Interviewer: What surface does this antibody Fv cover on N(4)-acetylcytidine amidohydrolase from Serratia proteamaculans?

Target: MSREITFFSRFEQDILAGRKTITIRDASESHFQPGEVLRVSRNEDNVFFCQIEVLSVTPVRLDGLTEQHARQENMSLGELKQVIKEIYPGLDELFVITFAKR

Starting antibody: VH: EVQLVQSGAEVKKPGASVKVSCKASGYTFKFYSMHWVRQAPGQGLEWIGGILSLYGEAKYRQKFQGRVTMTADTSTSTVYMELSSLRSEDTAVYYCARQMLTGSVDSRTFNLDVWGQGTLVTVSS VL: DVQVTQSPSSLSASVGDRVTITCRSSQSLLNSNGKNYLSWYLHKPGKAPQLLIYEASNRASGVPDRFSGSGSGTDFTLTISSLQPEDFATYYCMQGYIMPLTFGQGTKVEIK

Folding the sequences together gives this model.
Amino acid sequence: MSREITFFSRFEQDILAGRKTITIRDASESHFQPGEVLRVSRNEDNVFFCQIEVLSVTPVRLDGLTEQHARQENMSLGELKQVIKEIYPGLDELFVITFAKR
Amino acid sequence: EVQLVQSGAEVKKPGASVKVSCKASGYTFKFYSMHWVRQAPGQGLEWIGGILSLYGEAKYRQKFQGRVTMTADTSTSTVYMELSSLRSEDTAVYYCARQMLTGSVDSRTFNLDVWGQGTLVTVSS
Amino acid sequence: DVQVTQSPSSLSASVGDRVTITCRSSQSLLNSNGKNYLSWYLHKPGKAPQLLIYEASNRASGVPDRFSGSGSGTDFTLTISSLQPEDFATYYCMQGYIMPLTFGQGTKVEIK
């Protein structure tokens, strides 16, 4: 049985269109393996909308986040770093999960 | 430092509308969703709906669909809830509540970490 | 809709007592990420509700160590290890797994 991952519903179209191919998570969600196919559901109502294949899970420091990461999250790099500090106070190590829509 | 300050108490007649405001301060308004919860006399807490994105649509509990509207004004860091076609059973204290930033940038859990002081809405004939 | 049911509906206790409140969900609140989307709130008349516990077991900022949460899946417990005068209030669990967000009926903790 495939494992599941969720995204806020406003990212559904970006994922389906291939515009969003990364997500940034902490260690608790770093367990996915390259080649693993995940079921993707909307965060708000848990309605399935597609499958994605994990391509890589790469550690990154907060100061190693890029403008490309921020564009995929629909914000500026400054905003991305600020919001991550609020979600994960005191955390320096994050994981970029790179994926492809199936 | 984080505060949600709501507008004052309202007395309304059945069939009228009420619009309650919730002004946020002390945090980056656009990163957080806002929810509305009410408590009628002698009752528990009831979720009404929330604005899940400041650029997107609100989600409402089905029983309020069609007579509640939630909006946000980022220039004033204020969220509004308007409830129309008021009935006596709408008498309650209405709270705004901020959704905690838990989860990740693009997926979150629903926990309500900061609450406004509440706004009493009384509907009587 | 996901229903959550609290027990007991009320209780009387003295300062210093251990208090246990349970919350049962109509479906599992355990997500595939290993987290349980259950939170606990304290509410006193005339005041705003206050978040105590999120994700079943995490204390919110500023919440005293005497409050702890436990459980997984469908069964959850809030424990107050030594009741203090300021803890006399109504307590609510809430499922945050999917919308609509739903609260338990509440548990009123009264002074004996």
């Amino acid at each position: 049985m495939s494992r599941e991952i969720t995204f806020f519903s406003r990212f559904e179209q970006d994922i389906l269109a291939g515009r969003k191919t990364i997500t940034i998570r902490d260690a608790s969600e770093s367990h996915f393996q390259p080649g693993e196919v995940l079921r993707v559901s909307r965060n708000e109502d848990n309605v399935f909308f597609c499958q994605i294949e994990v391509l890589s899970v790469t550690p990154v420091r907060l100061d190693g986040l890029t403008e490309q990461h921020a564009r995929q999250e629909n914000m500026s790099l400054g905003e991305l770093k600020q919001v991550i500090k609020e979600i994960y106070p005191g955390l320096d190590e994050l994981f970029v999960i790179t994926f492809a829509k199936r | 430092e984080v505060q949600l300050v709501q507008s004052g108490a309202e007395v309304k007649k059945p069939g009228a509308s009420v619009k309650v405001s919730c002004k946020a301060s002390g945090y980056t308004f656009k990163f957080y969703s806002m929810h509305w919860v009410r408590q009628a006399p002698g009752q528990g807490l009831e979720w009404i709906g929330g604005i899940l994105s400041l650029y997107g649509e609100a989600k409402y509990r089905q029983k309020f669909q069609g007579r509640v509207t939630m909006t946000a004004d980022t220039s004033t860091s204020t969220v509004y809830m308007e409830l129309s076609s008021l009935r006596s059973e709408d008498t309650a204290v209405y709270y705004c509540a901020r959704q905690m930033l838990t989860g990740s940038v693009d997926s979150r859990t629903f926990n309500l970490d900061v609450w406004g002081q509440g706004t009493l809405v009384t509907v009587s004939s | 809709d996901v229903q959550v049911t609290q027990s007991p509906s009320s209780l009387s206790a003295s300062v210093g007592d251990r208090v246990t409140i349970t919350c049962r969900s109509s479906q599992s609140l355990l997500n595939s990420n290993g987290k349980n989307y259950l939170s606990w709130y304290l509410h006193k008349p005339g005041k705003a509700p206050q978040l105590l516990i999120y994700e079943a077991s995490n204390r919110a900022s500023g919440v005293p160590d005497r409050f702890s949460g436990s459980g997984s899946g469908t069964d959850f417990t809030l424990t107050i290890s030594s009741l203090q005068p300021e803890d006399f209030a109504t307590y609510y669990c809430m499922q945050g797994y999917i919308m609509p967000l739903t609260f338990g009926q509440g548990t009123k903790v009264e002074i004996k």

Designer: It covers the target's N-terminal strand, a charged patch around Lys20 and Arg25, the Asn43 loop and the helix bearing Val83. Every structure and outcome here is a computed prediction, not a measurement. Numbering is sequential along each chain, and residues without a heavy-chain or light-chain label are the target's.

Interviewer: How would you categorise phenylalanine in place of heavy-chain Arg108, with leucine in place of light-chain Ile98?

Designer: Affinity-neutral, by prediction. The ring adds packing on Phe8, the backbone still hydrogen-bonds to Asn43, and leucine reaches Asn46. Other contacts fade, and the starting design remains the baseline.

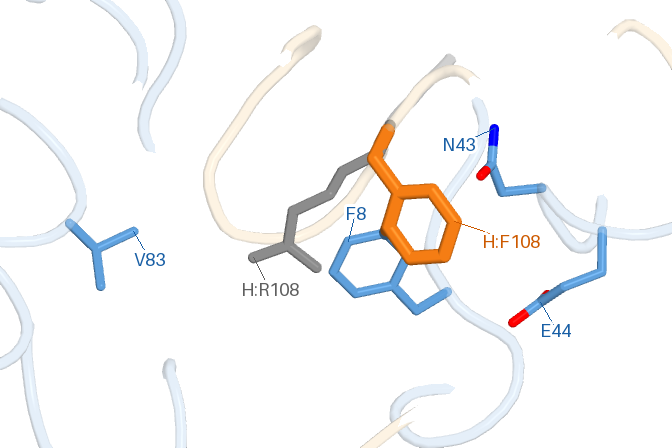
Phenylalanine (orange) in place of heavy-chain Arg108 (gray), with target Phe8 and Asn43 in blue. Throughout, dashed lines are the polar contacts of just the one model drawn; only those that persist from model to model count as bonds in the text.

Interviewer: Does glutamate in place of heavy-chain Tyr55, with lysine in place of light-chain Met99, leave affinity intact?

Designer: Yes, predicted affinity is intact. Glutamate gains a salt bridge to Arg10, but lysine loses methionine's backbone hydrogen bond to Glu44, perhaps an even trade.

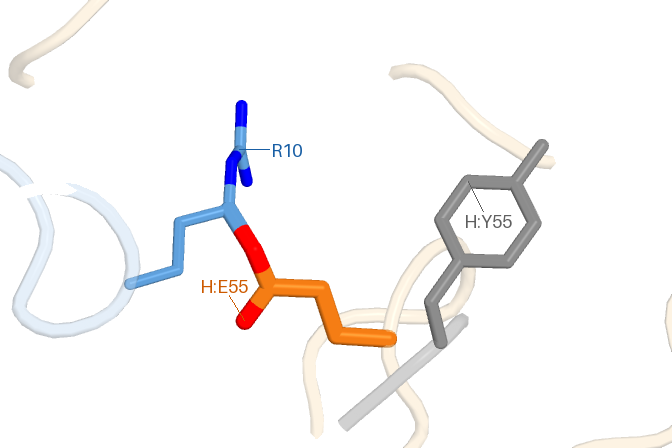
Glutamate in place of heavy-chain Tyr55, with target Arg10.

Interviewer: Is affinity enhanced by arginine, glutamate and tryptophan in place of heavy-chain Phe31, Leu52 and Ser53, respectively?

Designer: No, it is modelled as comparable. Arginine pairs with Glu86 and glutamate with Arg10, but helix packing shrinks, heavy-chain Lys30 loses Glu79, and tryptophan finds no steady partner.

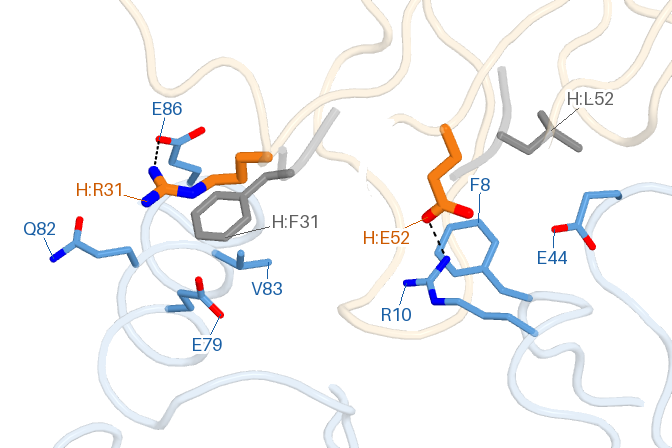
Arginine and glutamate in place of heavy-chain Phe31 and Leu52, with target Arg10, Val83 and Glu86.

Interviewer: Is binding tighter with asparagine and tryptophan in place of heavy-chain Thr28 and Val105, and histidine in place of light-chain Ser32?

Designer: No, it is predicted to be about as tight. Tryptophan retains packing on Met75 and Val83, suggesting room for bulk. Asparagine preserves the hydrogen bond to Gln82, and histidine adds Ile5 and Thr6 contacts.

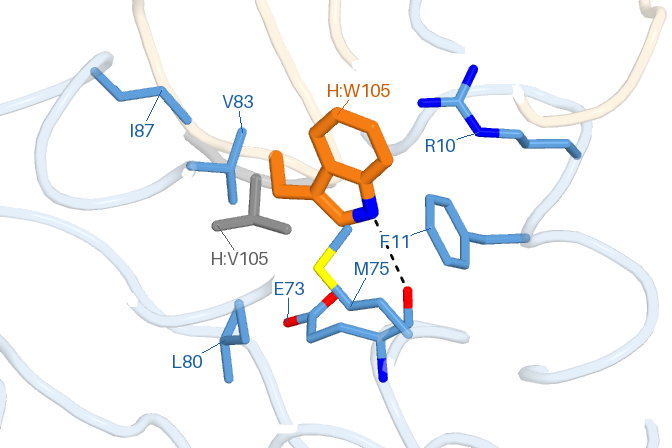
Tryptophan in place of heavy-chain Val105, with target Glu73, Met75 and Val83.

Interviewer: How would you categorise tyrosine in place of heavy-chain Arg108, with asparagine and leucine in place of light-chain Lys35 and Ile98?

Designer: Affinity-reducing, by prediction. Tyrosine meets Phe8 much as phenylalanine does, and leucine keeps Asp45. Heavy-chain Val105 loses Val83, but the contacts offer no clear cause.

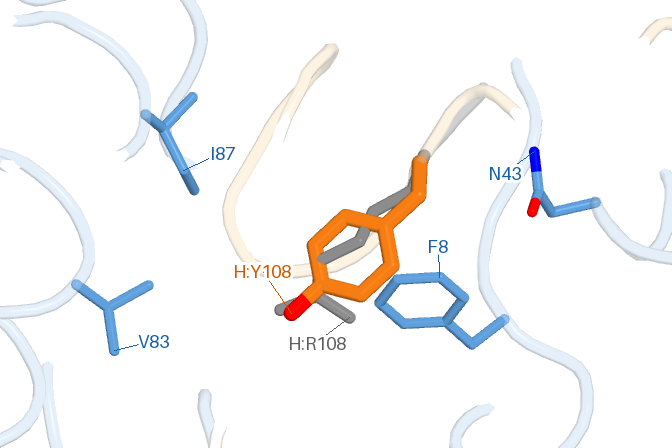
Tyrosine in place of heavy-chain Arg108, with target Phe8 and Asn43.

Interviewer: Does affinity survive phenylalanine in place of heavy-chain Arg108, with asparagine and arginine in place of light-chain Lys35 and Pro100?

Designer: Yes, computed affinity holds. Phenylalanine again meets Phe8, and neither light-chain substitution makes steady contact. This hints that tyrosine's hydroxyl is the previous variant's liability, though nothing isolates it.

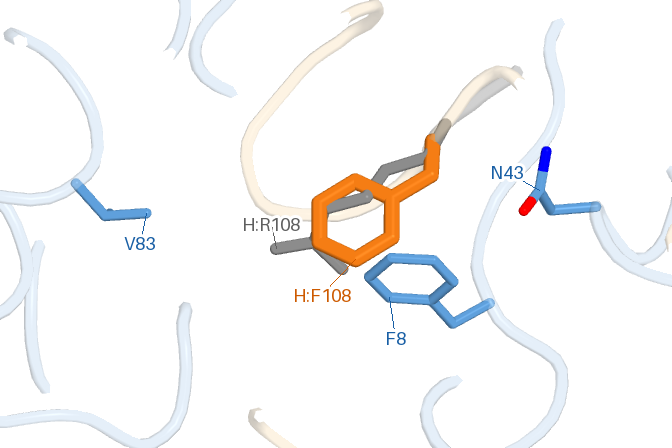
Phenylalanine in place of heavy-chain Arg108, with target Phe8, Asn43 and Val83.

Interviewer: Is affinity enhanced by lysine and leucine in place of heavy-chain Tyr32 and Ser107, and lysine in place of light-chain Ser32?

Designer: No, predicted affinity is greatly diminished. The lysines form salt bridges to Glu86 and Glu4, but leucine cannot reproduce serine's hydrogen bonds to Thr6 and Asn43. That loss plausibly outweighs the new charge pairs.

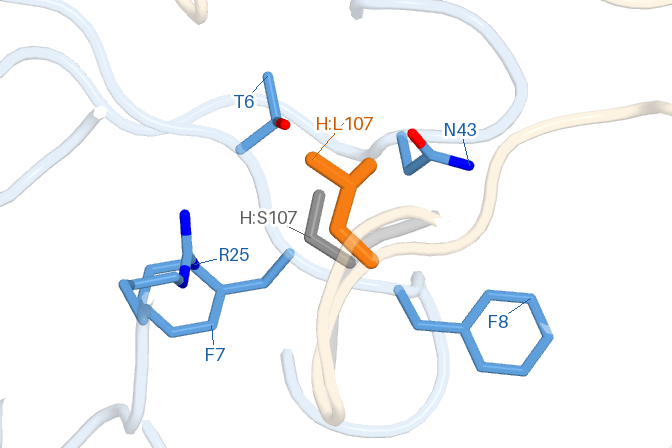
Leucine in place of heavy-chain Ser107, with target Thr6 and Asn43.

Interviewer: Is binding tighter with phenylalanine in place of heavy-chain Tyr55, and phenylalanine and leucine in place of light-chain Asn33 and Met99?

Designer: Yes, it is modelled as tighter, and this becomes the baseline. The light-chain ring adds Phe32, leucine rests against Glu44 while keeping the backbone bond, and the heavy-chain ring retains Arg10. Light-chain Lys35 also pairs with Glu29. Extra packing with hydrogen bonds preserved may explain the joint gain.

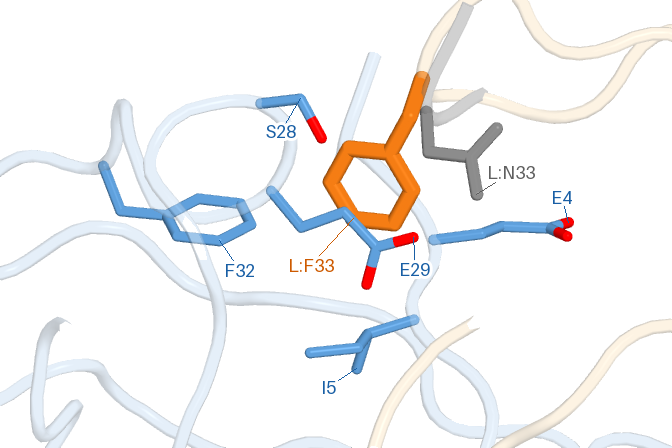
Phenylalanine in place of light-chain Asn33, with target Glu29 and Phe32.

Interviewer: How would you categorise glutamate and serine in place of heavy-chain Asp106 and Phe110, with methionine in place of light-chain Phe33?

Designer: Strongly affinity-reducing, by prediction. Glutamate keeps the salt bridges to Lys20 and Arg25, and methionine keeps Phe32, but serine loses Glu44. That lost packing or strain from the longer acid could be responsible.

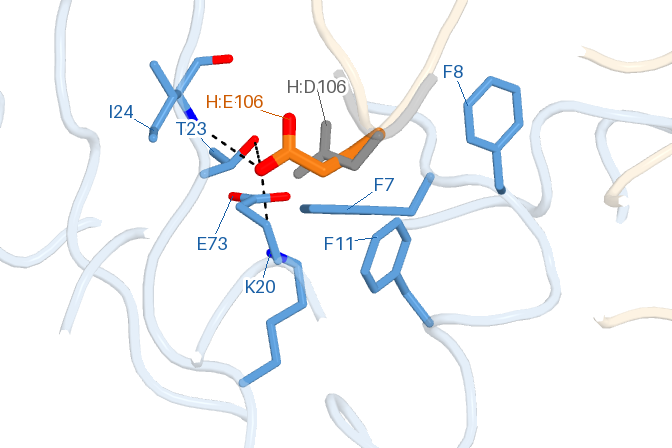
Glutamate in place of heavy-chain Asp106, with target Phe7, Lys20 and Thr23.

Interviewer: Is affinity intact with asparagine and tryptophan in place of heavy-chain Phe31 and Ser104, and asparagine in place of light-chain Ser32?

Designer: No, computed affinity drops sharply. Tryptophan spreads across Ile24, Asp26 and Tyr88, yet the heavy-chain asparagine keeps only Val83 on the helix, and the light-chain one loses packing on Glu4. Crowding or lost packing may outweigh the additions.

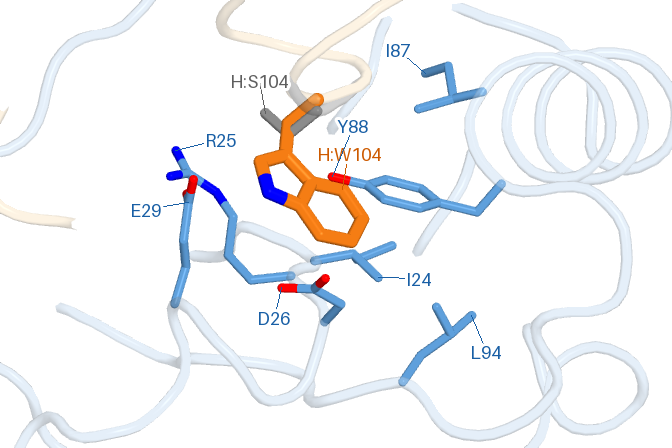
Tryptophan in place of heavy-chain Ser104, with target Ile24, Arg25 and Tyr88.

Interviewer: Is affinity enhanced by methionine and arginine in place of heavy-chain Val105 and Asp106, and lysine in place of light-chain Ile98?

Designer: No, predicted affinity is far lower, and the structure is too uncertain to read contacts from. Arginine puts positive charge where aspartate pairs with Lys20 and Arg25, so repulsion is a reasonable guess.

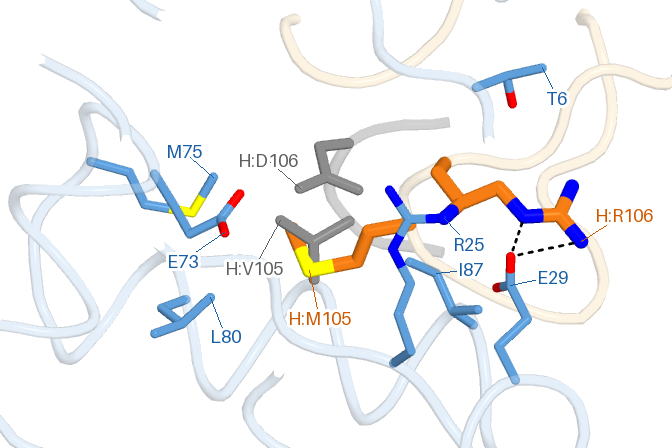
Methionine and arginine in place of heavy-chain Val105 and Asp106, with target Arg25, Glu73 and Met75.

Interviewer: Is binding tighter with isoleucine, tyrosine and valine in place of heavy-chain Leu54, Val105 and Ser107?

Designer: No, it is modelled as much weaker. Isoleucine only grazes Arg10 and tyrosine keeps most of the old packing, but valine forfeits the hydrogen bonds to Thr6 and Asn43. Serine's missing hydroxyl is again a suspect.

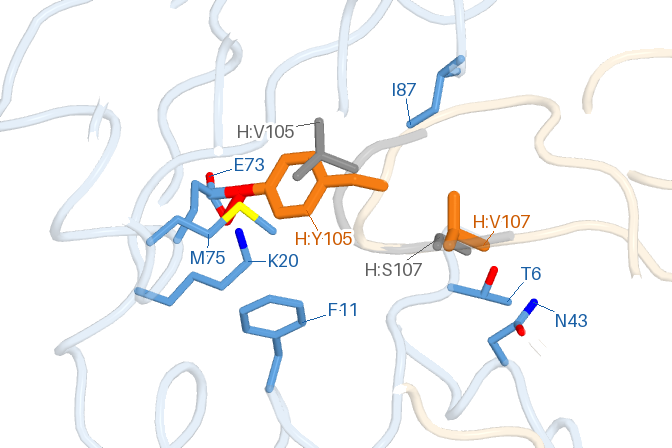
Tyrosine and valine in place of heavy-chain Val105 and Ser107, with target Thr6, Asn43 and Glu73.

Interviewer: How would you categorise tryptophan, methionine and threonine in place of heavy-chain Ser53, Val105 and Asp106?

Designer: Strongly affinity-reducing, as computed. Tryptophan gains Phe8, but methionine retains only Val83 of valine's partners. Threonine loses the salt bridges and the backbone bond to Phe8, suggesting the loop has slipped its anchor.

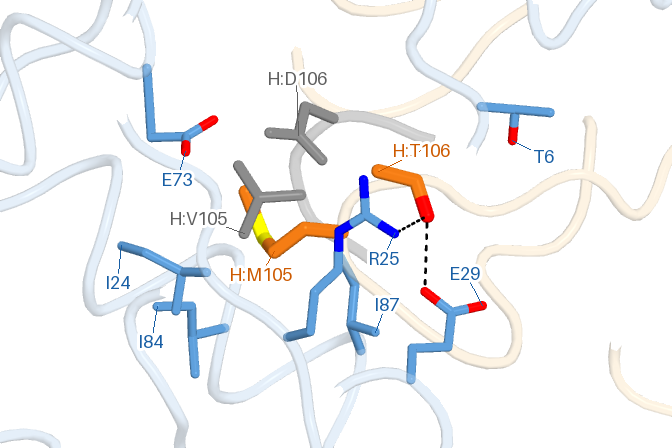
Methionine and threonine in place of heavy-chain Val105 and Asp106, with target Thr6, Arg25 and Glu29.

Interviewer: Is affinity unchanged with leucines in place of heavy-chain Ser53 and Arg108, and tyrosine in place of heavy-chain Phe110?

Designer: No, predicted affinity actually increases, giving a new baseline. Heavy-chain Leu108 lies against Ile87 as well as Phe8, and tyrosine trades Glu44 packing for a hydrogen bond to Asn43. Together these may suit the mixed nonpolar and polar surface, although heavy-chain Leu53 gives up serine's bond to Arg10.

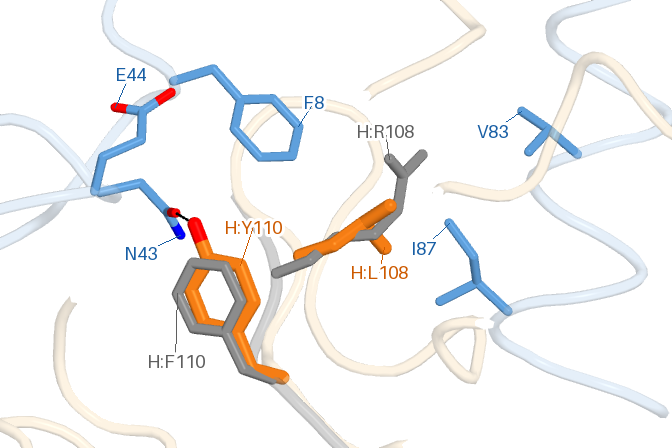
Leucine and tyrosine in place of heavy-chain Arg108 and Phe110, with target Phe8, Asn43 and Ile87.

Interviewer: Is affinity enhanced by aspartate in place of heavy-chain Glu57, with leucine in place of light-chain Tyr37?

Designer: No, it is computed to be comparable. Either acid merely brushes Arg10, and the light-chain position has no steady contact, so little seems at stake.

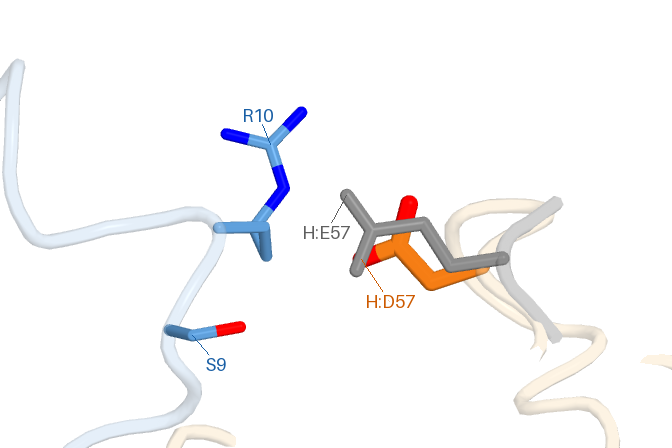
Aspartate in place of heavy-chain Glu57, with target Ser9 and Arg10.

Interviewer: Is binding tighter with valine and phenylalanine in place of heavy-chain Leu108 and Tyr110, and tyrosine in place of light-chain Phe33?

Designer: No, it is predicted to be less tight. The shorter valine misses Ile87, and phenylalanine cannot hydrogen-bond to Asn43. The new tyrosine's bond to the Glu4 backbone apparently does not compensate.

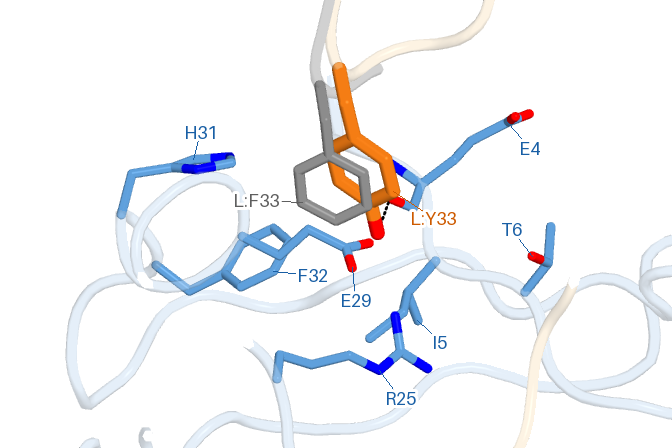
Tyrosine in place of light-chain Phe33, with target Glu4, Glu29 and Phe32.

Interviewer: How would you categorise alanine in place of heavy-chain Ser104, with arginine in place of light-chain Lys35?

Designer: Slightly affinity-enhancing, by prediction, so both are kept. Alanine rests on Arg25 without serine's hydrogen bond, and arginine preserves the salt bridge to Glu29. The contacts do not explain the gain.

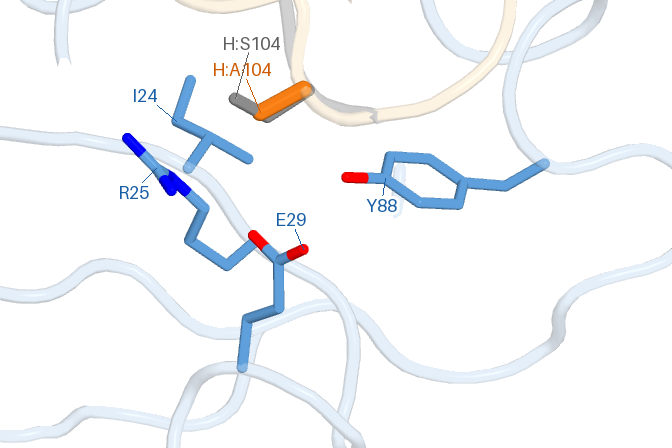
Alanine in place of heavy-chain Ser104, with target Arg25 and Glu29.

Interviewer: Which design is best overall?

Designer: That last variant, predicted to be far better than the start. It carries heavy-chain Leu53, Phe55, Ala104, Leu108 and Tyr110, and light-chain Phe33, Arg35 and Leu99.

Final antibody: VH: EVQLVQSGAEVKKPGASVKVSCKASGYTFKFYSMHWVRQAPGQGLEWIGGILLLFGEAKYRQKFQGRVTMTADTSTSTVYMELSSLRSEDTAVYYCARQMLTGAVDSLTYNLDVWGQGTLVTVSS VL: DVQVTQSPSSLSASVGDRVTITCRSSQSLLNSFGRNYLSWYLHKPGKAPQLLIYEASNRASGVPDRFSGSGSGTDFTLTISSLQPEDFATYYCMQGYILPLTFGQGTKVEIK

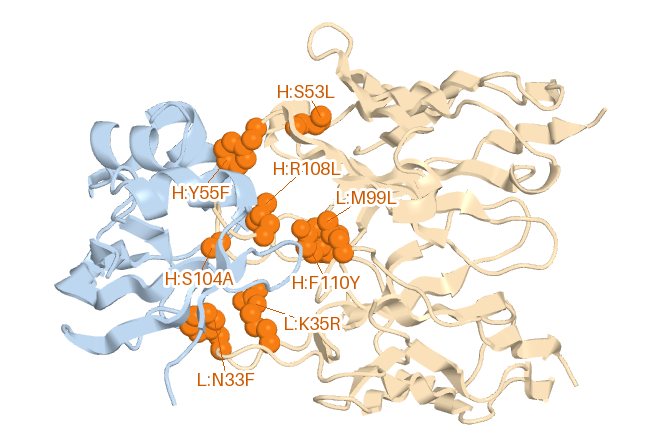
The final complex, with the target pale blue, the antibody pale orange and substituted side chains as orange spheres.

Interviewer: What does this target want from a binder?

Designer: The predictions favor a polar anchor in the heavy-chain CDR3 loop: heavy-chain Asp106 pairing with Lys20 and Arg25, and heavy-chain Ser107 hydrogen-bonding to Thr6 and Asn43. Every variant replacing either fares far worse, though always alongside other substitutions.

Around that anchor, they favor nonpolar packing from heavy-chain Phe31 and Val105 near Val83, heavy-chain Leu108 on Phe8 and Ile87, and light-chain Phe33 on target Phe32, with heavy-chain Tyr110 offering a hydroxyl to Asn43. They argue against lengthening, neutralising or reversing the anchor's acid, making its neighboring serine hydrophobic and, more tentatively, adding bulk at heavy-chain position 104. Extra salt bridges around the rim bring no dependable predicted gain.